The target, an acyl-CoA thioesterase from a Gammaproteobacteria bacterium, had this sequence: MKSIVETNVRVRFDECDYYMHVNNSVYQNYMDVGLGDFLRQFCPDLRELKFMIHKVHSSVDYMEAAEFEDDLVIKTFISGMGNTSVTFTHQIFKGEKLIVHGKIIFVTLDLKTGEKSSVPEEMRQLYKP

The starting design was a 76-residue minibinder: SEVTINGARIRTRLVDGRPVTTVENWIGPEGEIVPIETFRVFAREVGARDADSDDPDLMSDWYDYVKALNEAAAAQ

Here is the predicted structure of the unmutated complex.
């Protein structure tokens, strides 16, 4: 399993405003795609994951707007770990340039009860402090 | 510079001469997106001394607190 997962996206027409810049809300979707790719390491079919995670906090730095048909790389990794919480960092690159940085805190939930549960051991093993 | 719109905190600062804009939110148990300054007002009103903290374990505790409040309200 990889501690840093890379996701490639190409900016689509419907993701941009009139000036061909990516709408800010779209970057959250890119981060979610990166998270999905990260989680596929535990279960290739995400519908069969044995746990749930729920966002409780987000902090996103916007440094530069992406444009239509830019090729972006999202680097996704675990940057924080609590008993029932996990923090993911998403770095979005245009070439070598970091353009968006997201820090997203999740709680881990038991799939059957919906209550907070301990972070799965397989996730803990990917946290590199 | 810093601007608040409908409780949303939008911070713009210079990093190596380029503007960087930060947007920060709390997300509740029902998926409700709450701008962080709106959440901090709520936290201070319920008496929290750590209302300004972004500690992950504290964020996890706020999830429980608000979930309990929602359940209590639904029981009425």
């Amino acid at each position: 399993m990889k501690s840093i997962v890379e996701t490639n996206v190409r900016v689509r027409f419907d993701e941009c405003d009139y000036y061909m810049h990516v709408n800010n809300s779209v970057y959250q979707n890119y981060m979610d795609v990166g998270l999905g790719d990260f989680l596929r390491q535990f279960c290739p079919d995400l519908r069969e994951l044995k746990f749930m995670i729920h966002k409780v906090h987000s902090s996103v730095d916007y440094m530069e707007a992406a444009e239509f048909e830019d090729d972006l790389v999202i680097k996704t990794f675990i940057s924080g770990m609590g008993n029932t919480s996990v923090t993911f960092t998403h770095q979005i690159f245009k070439g070598e340039k970091l353009i968006v940085h997201g820090k997203i805190i999740f709680v881990t939930l038991d799939l059957k009860t919906g209550e907070k549960s301990s972070v799965p051991e397989e996730m803990r093993q990917l946290y590199k402090p | 510079s810093e601007v608040t719109i409908n409780g949303a905190r939008i911070r713009t600062r210079l990093v190596d001469g380029r503007p960087v804009t930060t947007v920060e939110n709390w997300i509740g148990p029902e998926g409700e997106i709450v701008p962080i300054e709106t959440f901090r007002v709520f936290a201070r009103e319920v008496g929290a001394r750590d209302a300004d903290s972004d500690d992950p374990d504290l964020m996890s505790d706020w999830y429980d607190y608000v979930k309990a409040l929602n359940e209590a309200a639904a029981a009425q």

All structures and outcomes here were computed, and none was tested by experiment.

The site lay along the edge of a target sheet. The binder's third strand paired with the target strand running from H54 to Y62, through backbone hydrogen bonds from binder T21, V23, N25 and I27. From the binder's third helix, M59 and Y63 rested against a patch that included target I105, V107 and L109, while binder D64 and K67 formed salt bridges with target K116 and E115.

Each candidate was made from the baseline, the best design up to that point, and compared with it. Replacements and their positions always refer to the binder.

The first candidate combined R to A at position 18, V to E at 23, E to L at 24 and D to G at 64. The old residues had, respectively, sat near target K97, packed against target Y62, hydrogen-bonded to target H57 and paired with target K116. With these replacements, the binder was predicted to grip far worse, and the baseline stayed. No reliable placement emerged, so new contacts could not be read and no single replacement could be blamed.

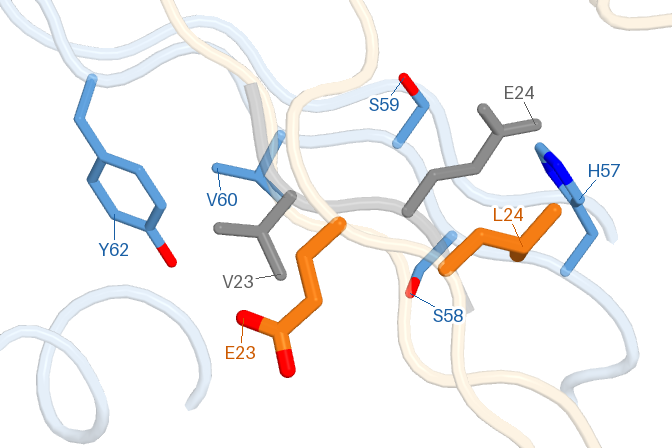
V to E at 23 and E to L at 24, laid onto the earlier pose by target H57, S59 and Y62, with old side chains gray, new ones orange and target residues blue. Each close-up shows one of several predicted models, with close polar atoms joined by dashes; the text counts only contacts that most of the models share.

Next came P to K at position 56 and S to A at 60. The proline had grazed target S85, T87 and I105, and the serine had hydrogen-bonded to target T84 and K116. Introduced together, they were a predicted improvement for binding and entered the baseline. The lysine found no lasting partner, and the alanine kept only a backbone bond to target K116. Elsewhere, binder W26 and M59 gained packing against target H57 and V56, respectively, so the interface may have settled more closely.

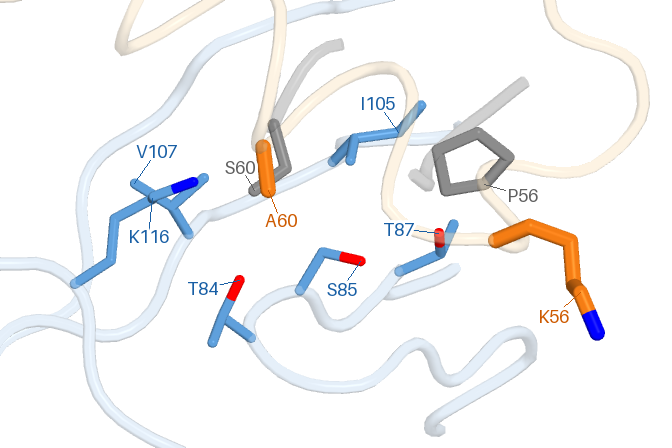
S to A at 60 and P to K at 56, with target T84, S85 and K116.

V to I at position 20, I to V at 27 and A to S at 60 followed. Binder V20 had touched target D61 and M63, binder I27 had lain along target K55 to H57, and the alanine's backbone had bonded to target K116. In the model, the set appeared to leave the binder better at binding, and it was kept. Position 20 held the same partners, position 27 lost target H57, and the serine regained its bonds to target T84 and K116. Those bonds may have helped, though the serine's removal had also been part of a gain.

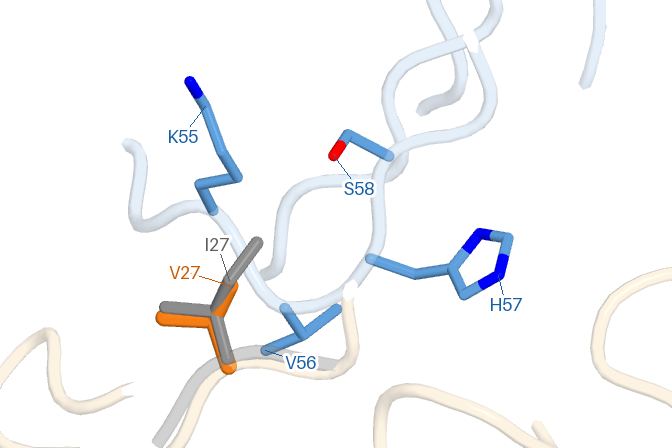
I to V at 27, beside target K55, V56 and H57.

Another candidate carried T to V at position 21, N to Q at 25, V to I at 27 and K to P at 56. In the baseline, these positions made backbone bonds to target Y62, S58, V56 and S85, respectively. With these changes, the binder was computed to grip better and became the baseline. Those bonds persisted, the isoleucine reached target H57 again, and the proline nestled against target M81, G82 and S85. Added packing was a plausible cause, but no replacement was isolated.

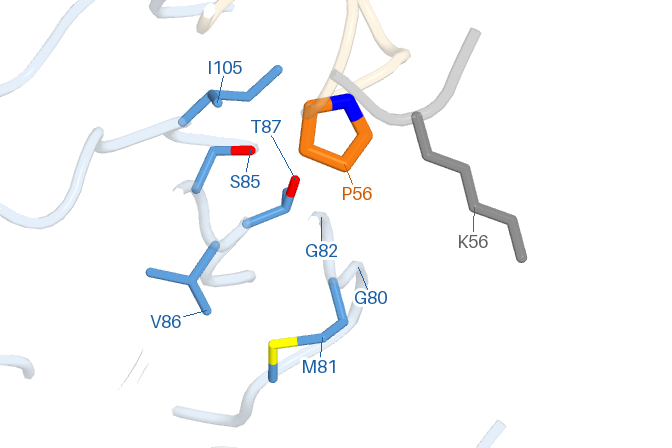
K to P at 56, with the old binder laid onto the new pose near target M81, G82 and S85.

I to V at position 20 was then joined by I to L at 36 and R to E at 49. Only the first had steady partners, target D61 and M63. The combination was a neutral change for predicted binding and was not kept. The valine retained both partners and the other two stayed off the interface, which probably explained the tie.

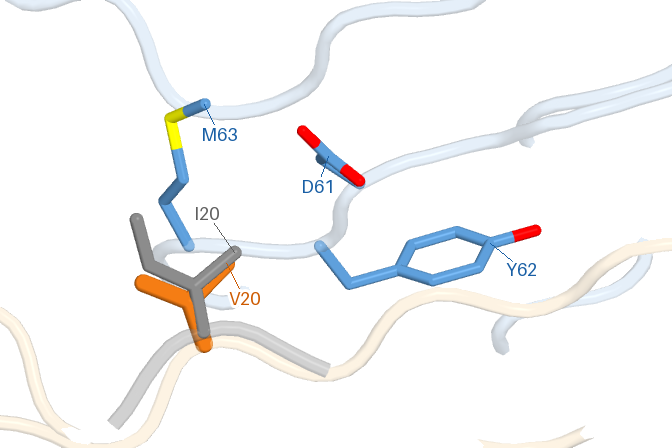
I to V at 20, with target D61, Y62 and M63.

The next candidate had I to V at position 20, Q to E at 25, M to W at 59 and W to F at 62. The first two lay on the paired strand, the methionine had packed against target V56, H57 and I105, and binder W62 had brushed target V56. In the model, the binder appeared worse at binding, and the baseline stood. Binder W59 kept the methionine's partners, but binder S53 and P56 lost packing against target H57 and S85. The bulky ring may have displaced its neighbours.

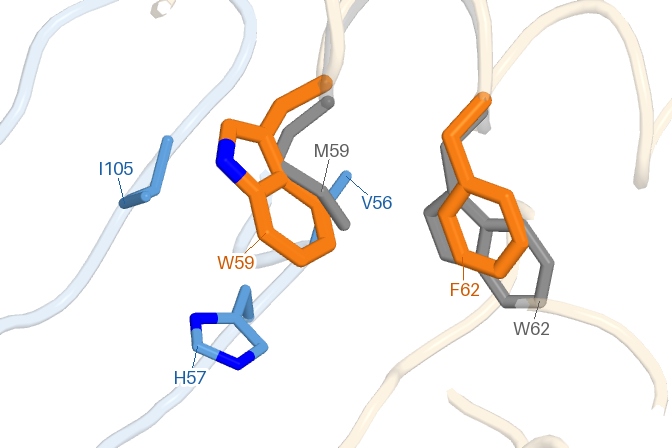
M to W at 59 and W to F at 62, with target V56, H57 and I105.

I to V at position 20 was also paired with V to A at 23. The isoleucine had touched target D61 and M63, and binder V23 had leaned on target Y62. With this pair, the predicted grip was far worse, and it was discarded. The alanine kept the backbone bond to target V60 but no longer reached target Y62, and contacts shifted elsewhere. Since valine at 20 was tolerated in other candidates, lost hydrophobic packing at 23 was the likely cause.

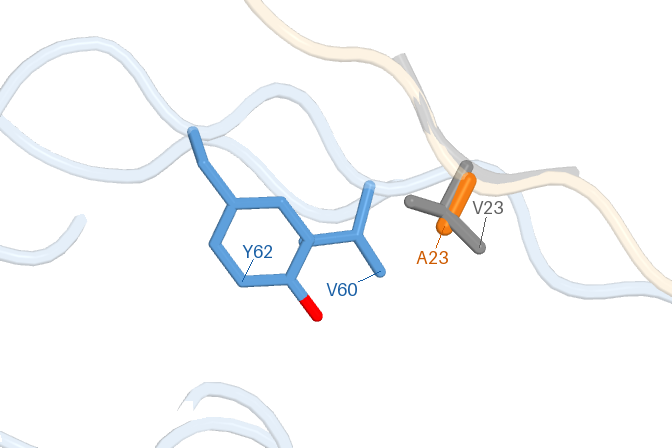
V to A at 23, with target V60 and Y62.

Then came V to E at position 21, G to T at 28 and M to Y at 59. The first two had made backbone bonds to target Y62 and H54, and the methionine had sat against target V56, H57 and I105. The trio was a setback for predicted binding and was dropped. The glutamate added a hydrogen bond to target N24 and the tyrosine one to target H57, yet binder S53 again lost its packing. A ring at 59 may have fitted less well than flexible methionine, although the other replacements could have contributed.

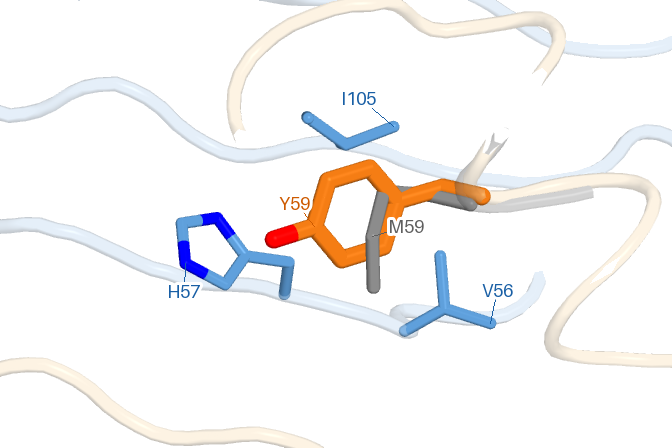
M to Y at 59, with target V56, H57 and I105.

I to V at position 20 returned with W to F at 26 and D to E at 50. The isoleucine had met target D61 and M63, the tryptophan target H57, and the aspartate nothing consistently. The modelled binder appeared no better or worse at binding, so the baseline held. All three positions behaved as before, suggesting that a smaller ring sufficed at 26.

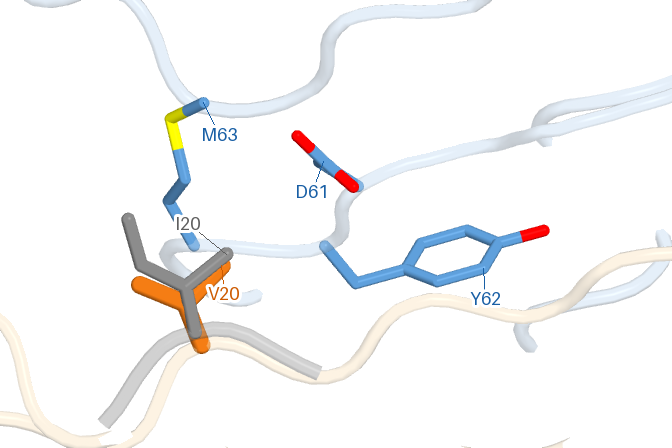
I to V at 20, beside target D61 and M63.

P to Y at position 19 came with P to A at 29. The first proline had skimmed target Y62 and M63, and the second had made a backbone bond to target H54. With both replaced, the binder was expected to grip about the same, and neither change was kept. The tyrosine stayed peripheral and the alanine lost the bond, which therefore seemed dispensable.

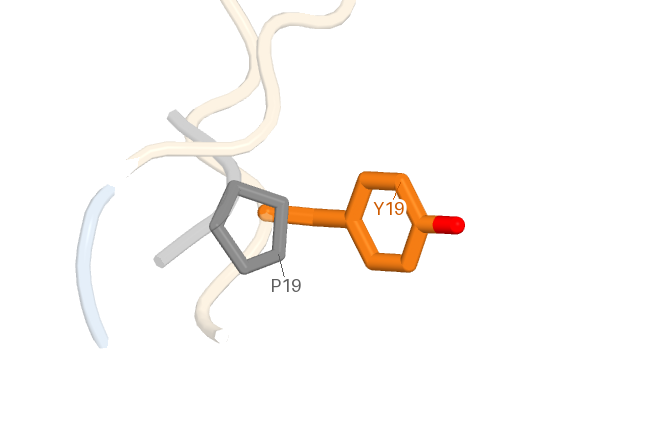
P to Y at 19, with no target residue near enough to draw.

Q to E at position 25 and R to T at 49 followed. The glutamine had paired with the backbone of target S58, while the arginine had no regular target partner. This was computed to be a neutral change for binding, leaving the baseline in place. The glutamate kept the pairing, presumably because that bond used only main-chain atoms.

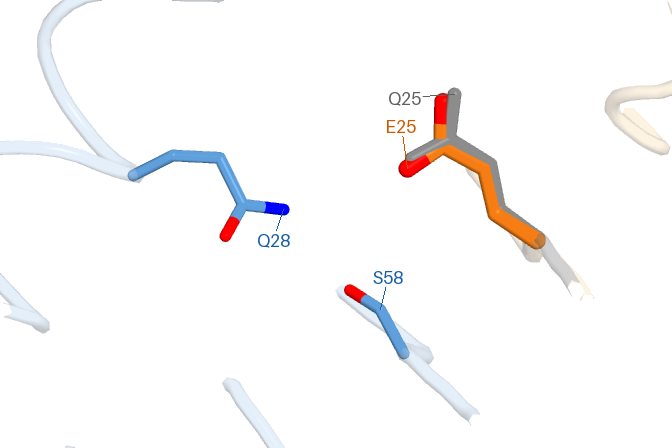
Q to E at 25, with target Q28 and S58.

Another candidate made V to I at position 21 and Y to W at 63. The valine had paired with target Y62, and the tyrosine had contacted target H54, V56, V107, L109 and K116. In the model, binding appeared neither stronger nor weaker, and the candidate was set aside. The pairing survived and the tryptophan kept every partner except target H54, so this patch apparently accepted either large aromatic.

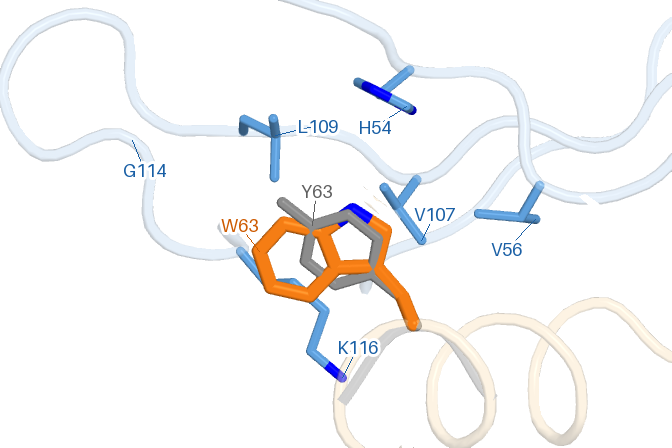
Y to W at 63, among target H54, V56, V107, L109 and K116.

Next were R to E at position 18, I to A at 20, V to T at 21 and Q to Y at 25. The arginine had formed a salt bridge with target E64 close to target K97, the isoleucine had covered target D61 and M63, and the others had made strand bonds. With all four, the predicted grip was about the same, and the baseline remained. The bridge and the packing against target D61 disappeared, while the tyrosine lay against target S58. That contact and relief from charge repulsion may have offset the losses.

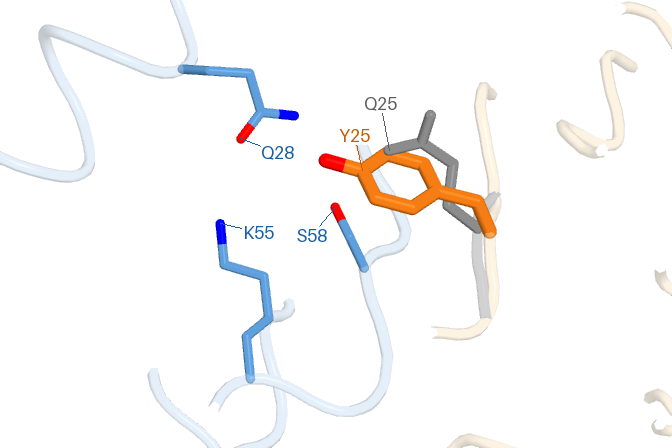
Q to Y at 25, with target Q28, K55 and S58.

V to T at position 21 and Q to Y at 25 were also tried with V to D at 15 and S to A at 53. Positions 21 and 25 had paired with target Y62 and S58, position 15 had no steady contact, and the serine had touched target H57. The set was neutral for modelled binding and was not adopted. Existing contacts at these positions held, and the tyrosine added packing against target S58 and a hydrogen bond to target Q28, evidently with little net benefit.

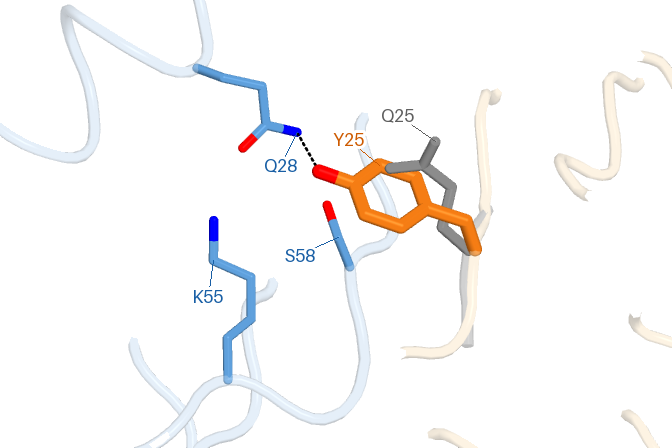
Q to Y at 25, near target Q28, K55 and S58.

E to L at position 24 was combined with I to V at 27. The glutamate had hydrogen-bonded to target H57 and rested against target S59, and the isoleucine had spanned target K55 to H57. In the model, the pair appeared to leave the binder far worse at binding, and it was rejected. Neither new residue held a stable contact, and binder R13 lost its bridge to target D61. Valine at 27 had served in an earlier baseline, so suspicion fell on leucine, which offered polar neighbours no side-chain hydrogen bond.

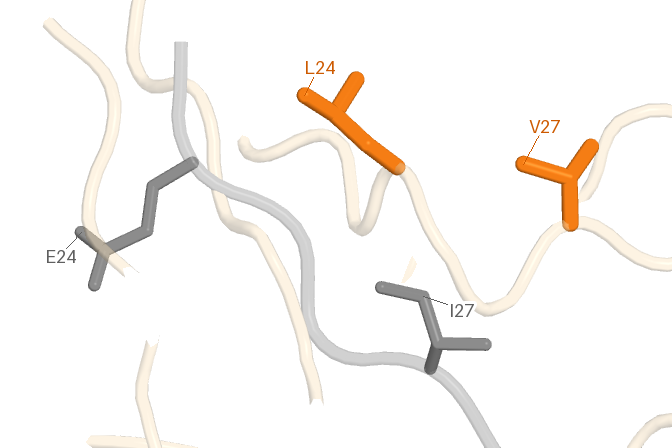
I to V at 27 and E to L at 24, with the old binder laid onto the new pose and no target residue near enough to draw.

R to A at position 18 then accompanied E to D at 24. The arginine had bridged to target E64, and the glutamate had engaged target H57 and S59. With these two, the binder was predicted to grip about the same, and the baseline was retained. The alanine made no lasting contact, while the aspartate hydrogen-bonded to target S59. A shorter acid thus seemed able to meet the polar need at 24.

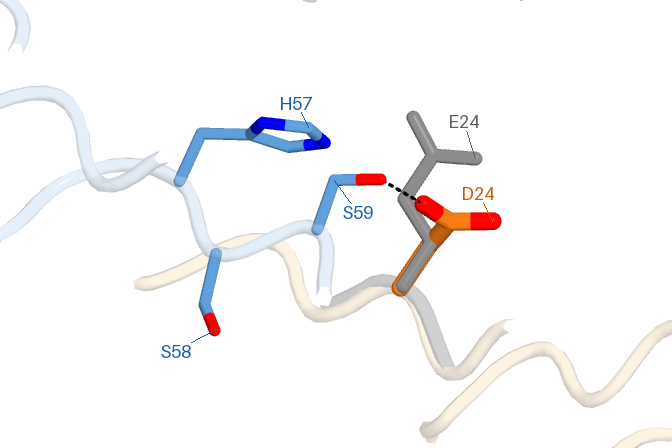
E to D at 24, with target H57, S58 and S59.

I to R at position 20, G to S at 31 and D to E at 61 came next. The isoleucine had packed against target D61 and M63, and the others had lightly touched target H54 and K116. Together they were a neutral change for computed binding and were left out. The arginine kept only target M63, and binder R13 lost its salt bridge, suggesting that this bridge was not essential.

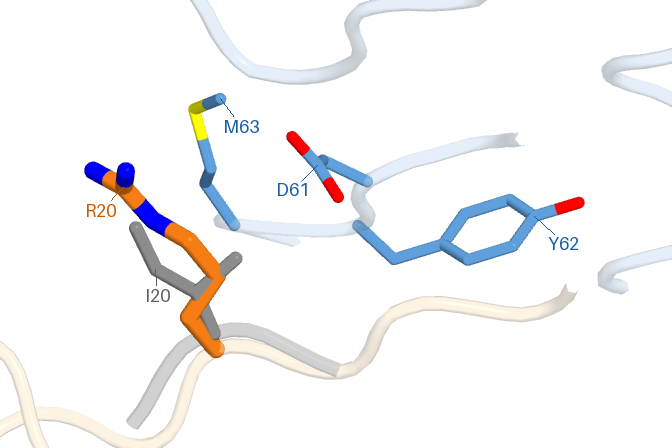
I to R at 20, with target D61, Y62 and M63.

T to I at position 4 and E to P at 37 were tried with I to V at 20. Only position 20 had regular partners, target D61 and M63. In the model, the binder appeared no better or worse at binding, and the baseline stayed. The valine kept those partners, and the other replacements, still off the interface, probably mattered little.

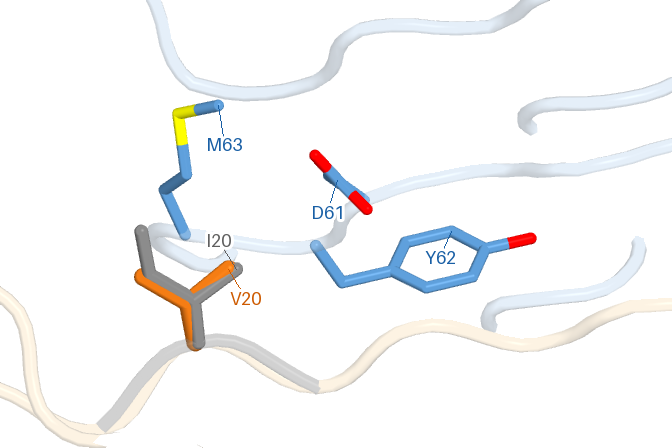
I to V at 20, next to target D61, Y62 and M63.

The best design overall was the fourth candidate: SEVTINGARIRTRLVDGRPIVTVEQWIGPEGEIVPIETFRVFAREVGARDADSDDPDLMSDWYDYVKALNEAAAAQ

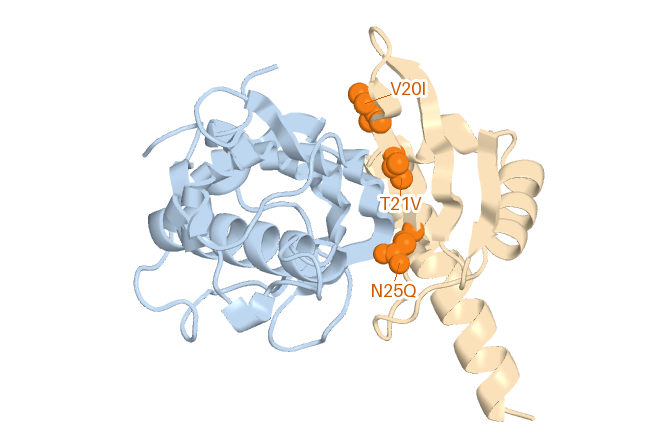
The whole final complex, with the target pale blue, the binder pale orange and side chains that differ from the start as orange spheres.

This design had a confidently modelled interface and was predicted to bind far better than the start. Positions 27, 56 and 60 had reverted, leaving only V to I at position 20, T to V at 21 and N to Q at 25. These three kept their original partners, so their contacts did not explain the gain. Positions 20 and 21 were later reverted in candidates that tied, which hinted at position 25, but that replacement was never tested alone.

For this target, the predictions favored a binder strand paired with target V56 to Y62, backed by a helix over the neighbouring hydrophobic patch. The clearest preferences, all inferred from combined replacements, were valine at binder position 23 against target Y62 and an acidic residue at 24 beside target H57 and S59. The best design also used isoleucine at 27, proline at 56, flexible methionine at 59 and a large aromatic at 63 for packing, with binder S60, D64 and K67 supplying polar partners for target T84, K116 and E115. Binder positions 18, 20 and 25 accepted varied side chains, and extra hydrogen bonds did not reliably help. The predictions argued against alanine or glutamate at 23, leucine at 24 and, more tentatively, bulky rings at 59.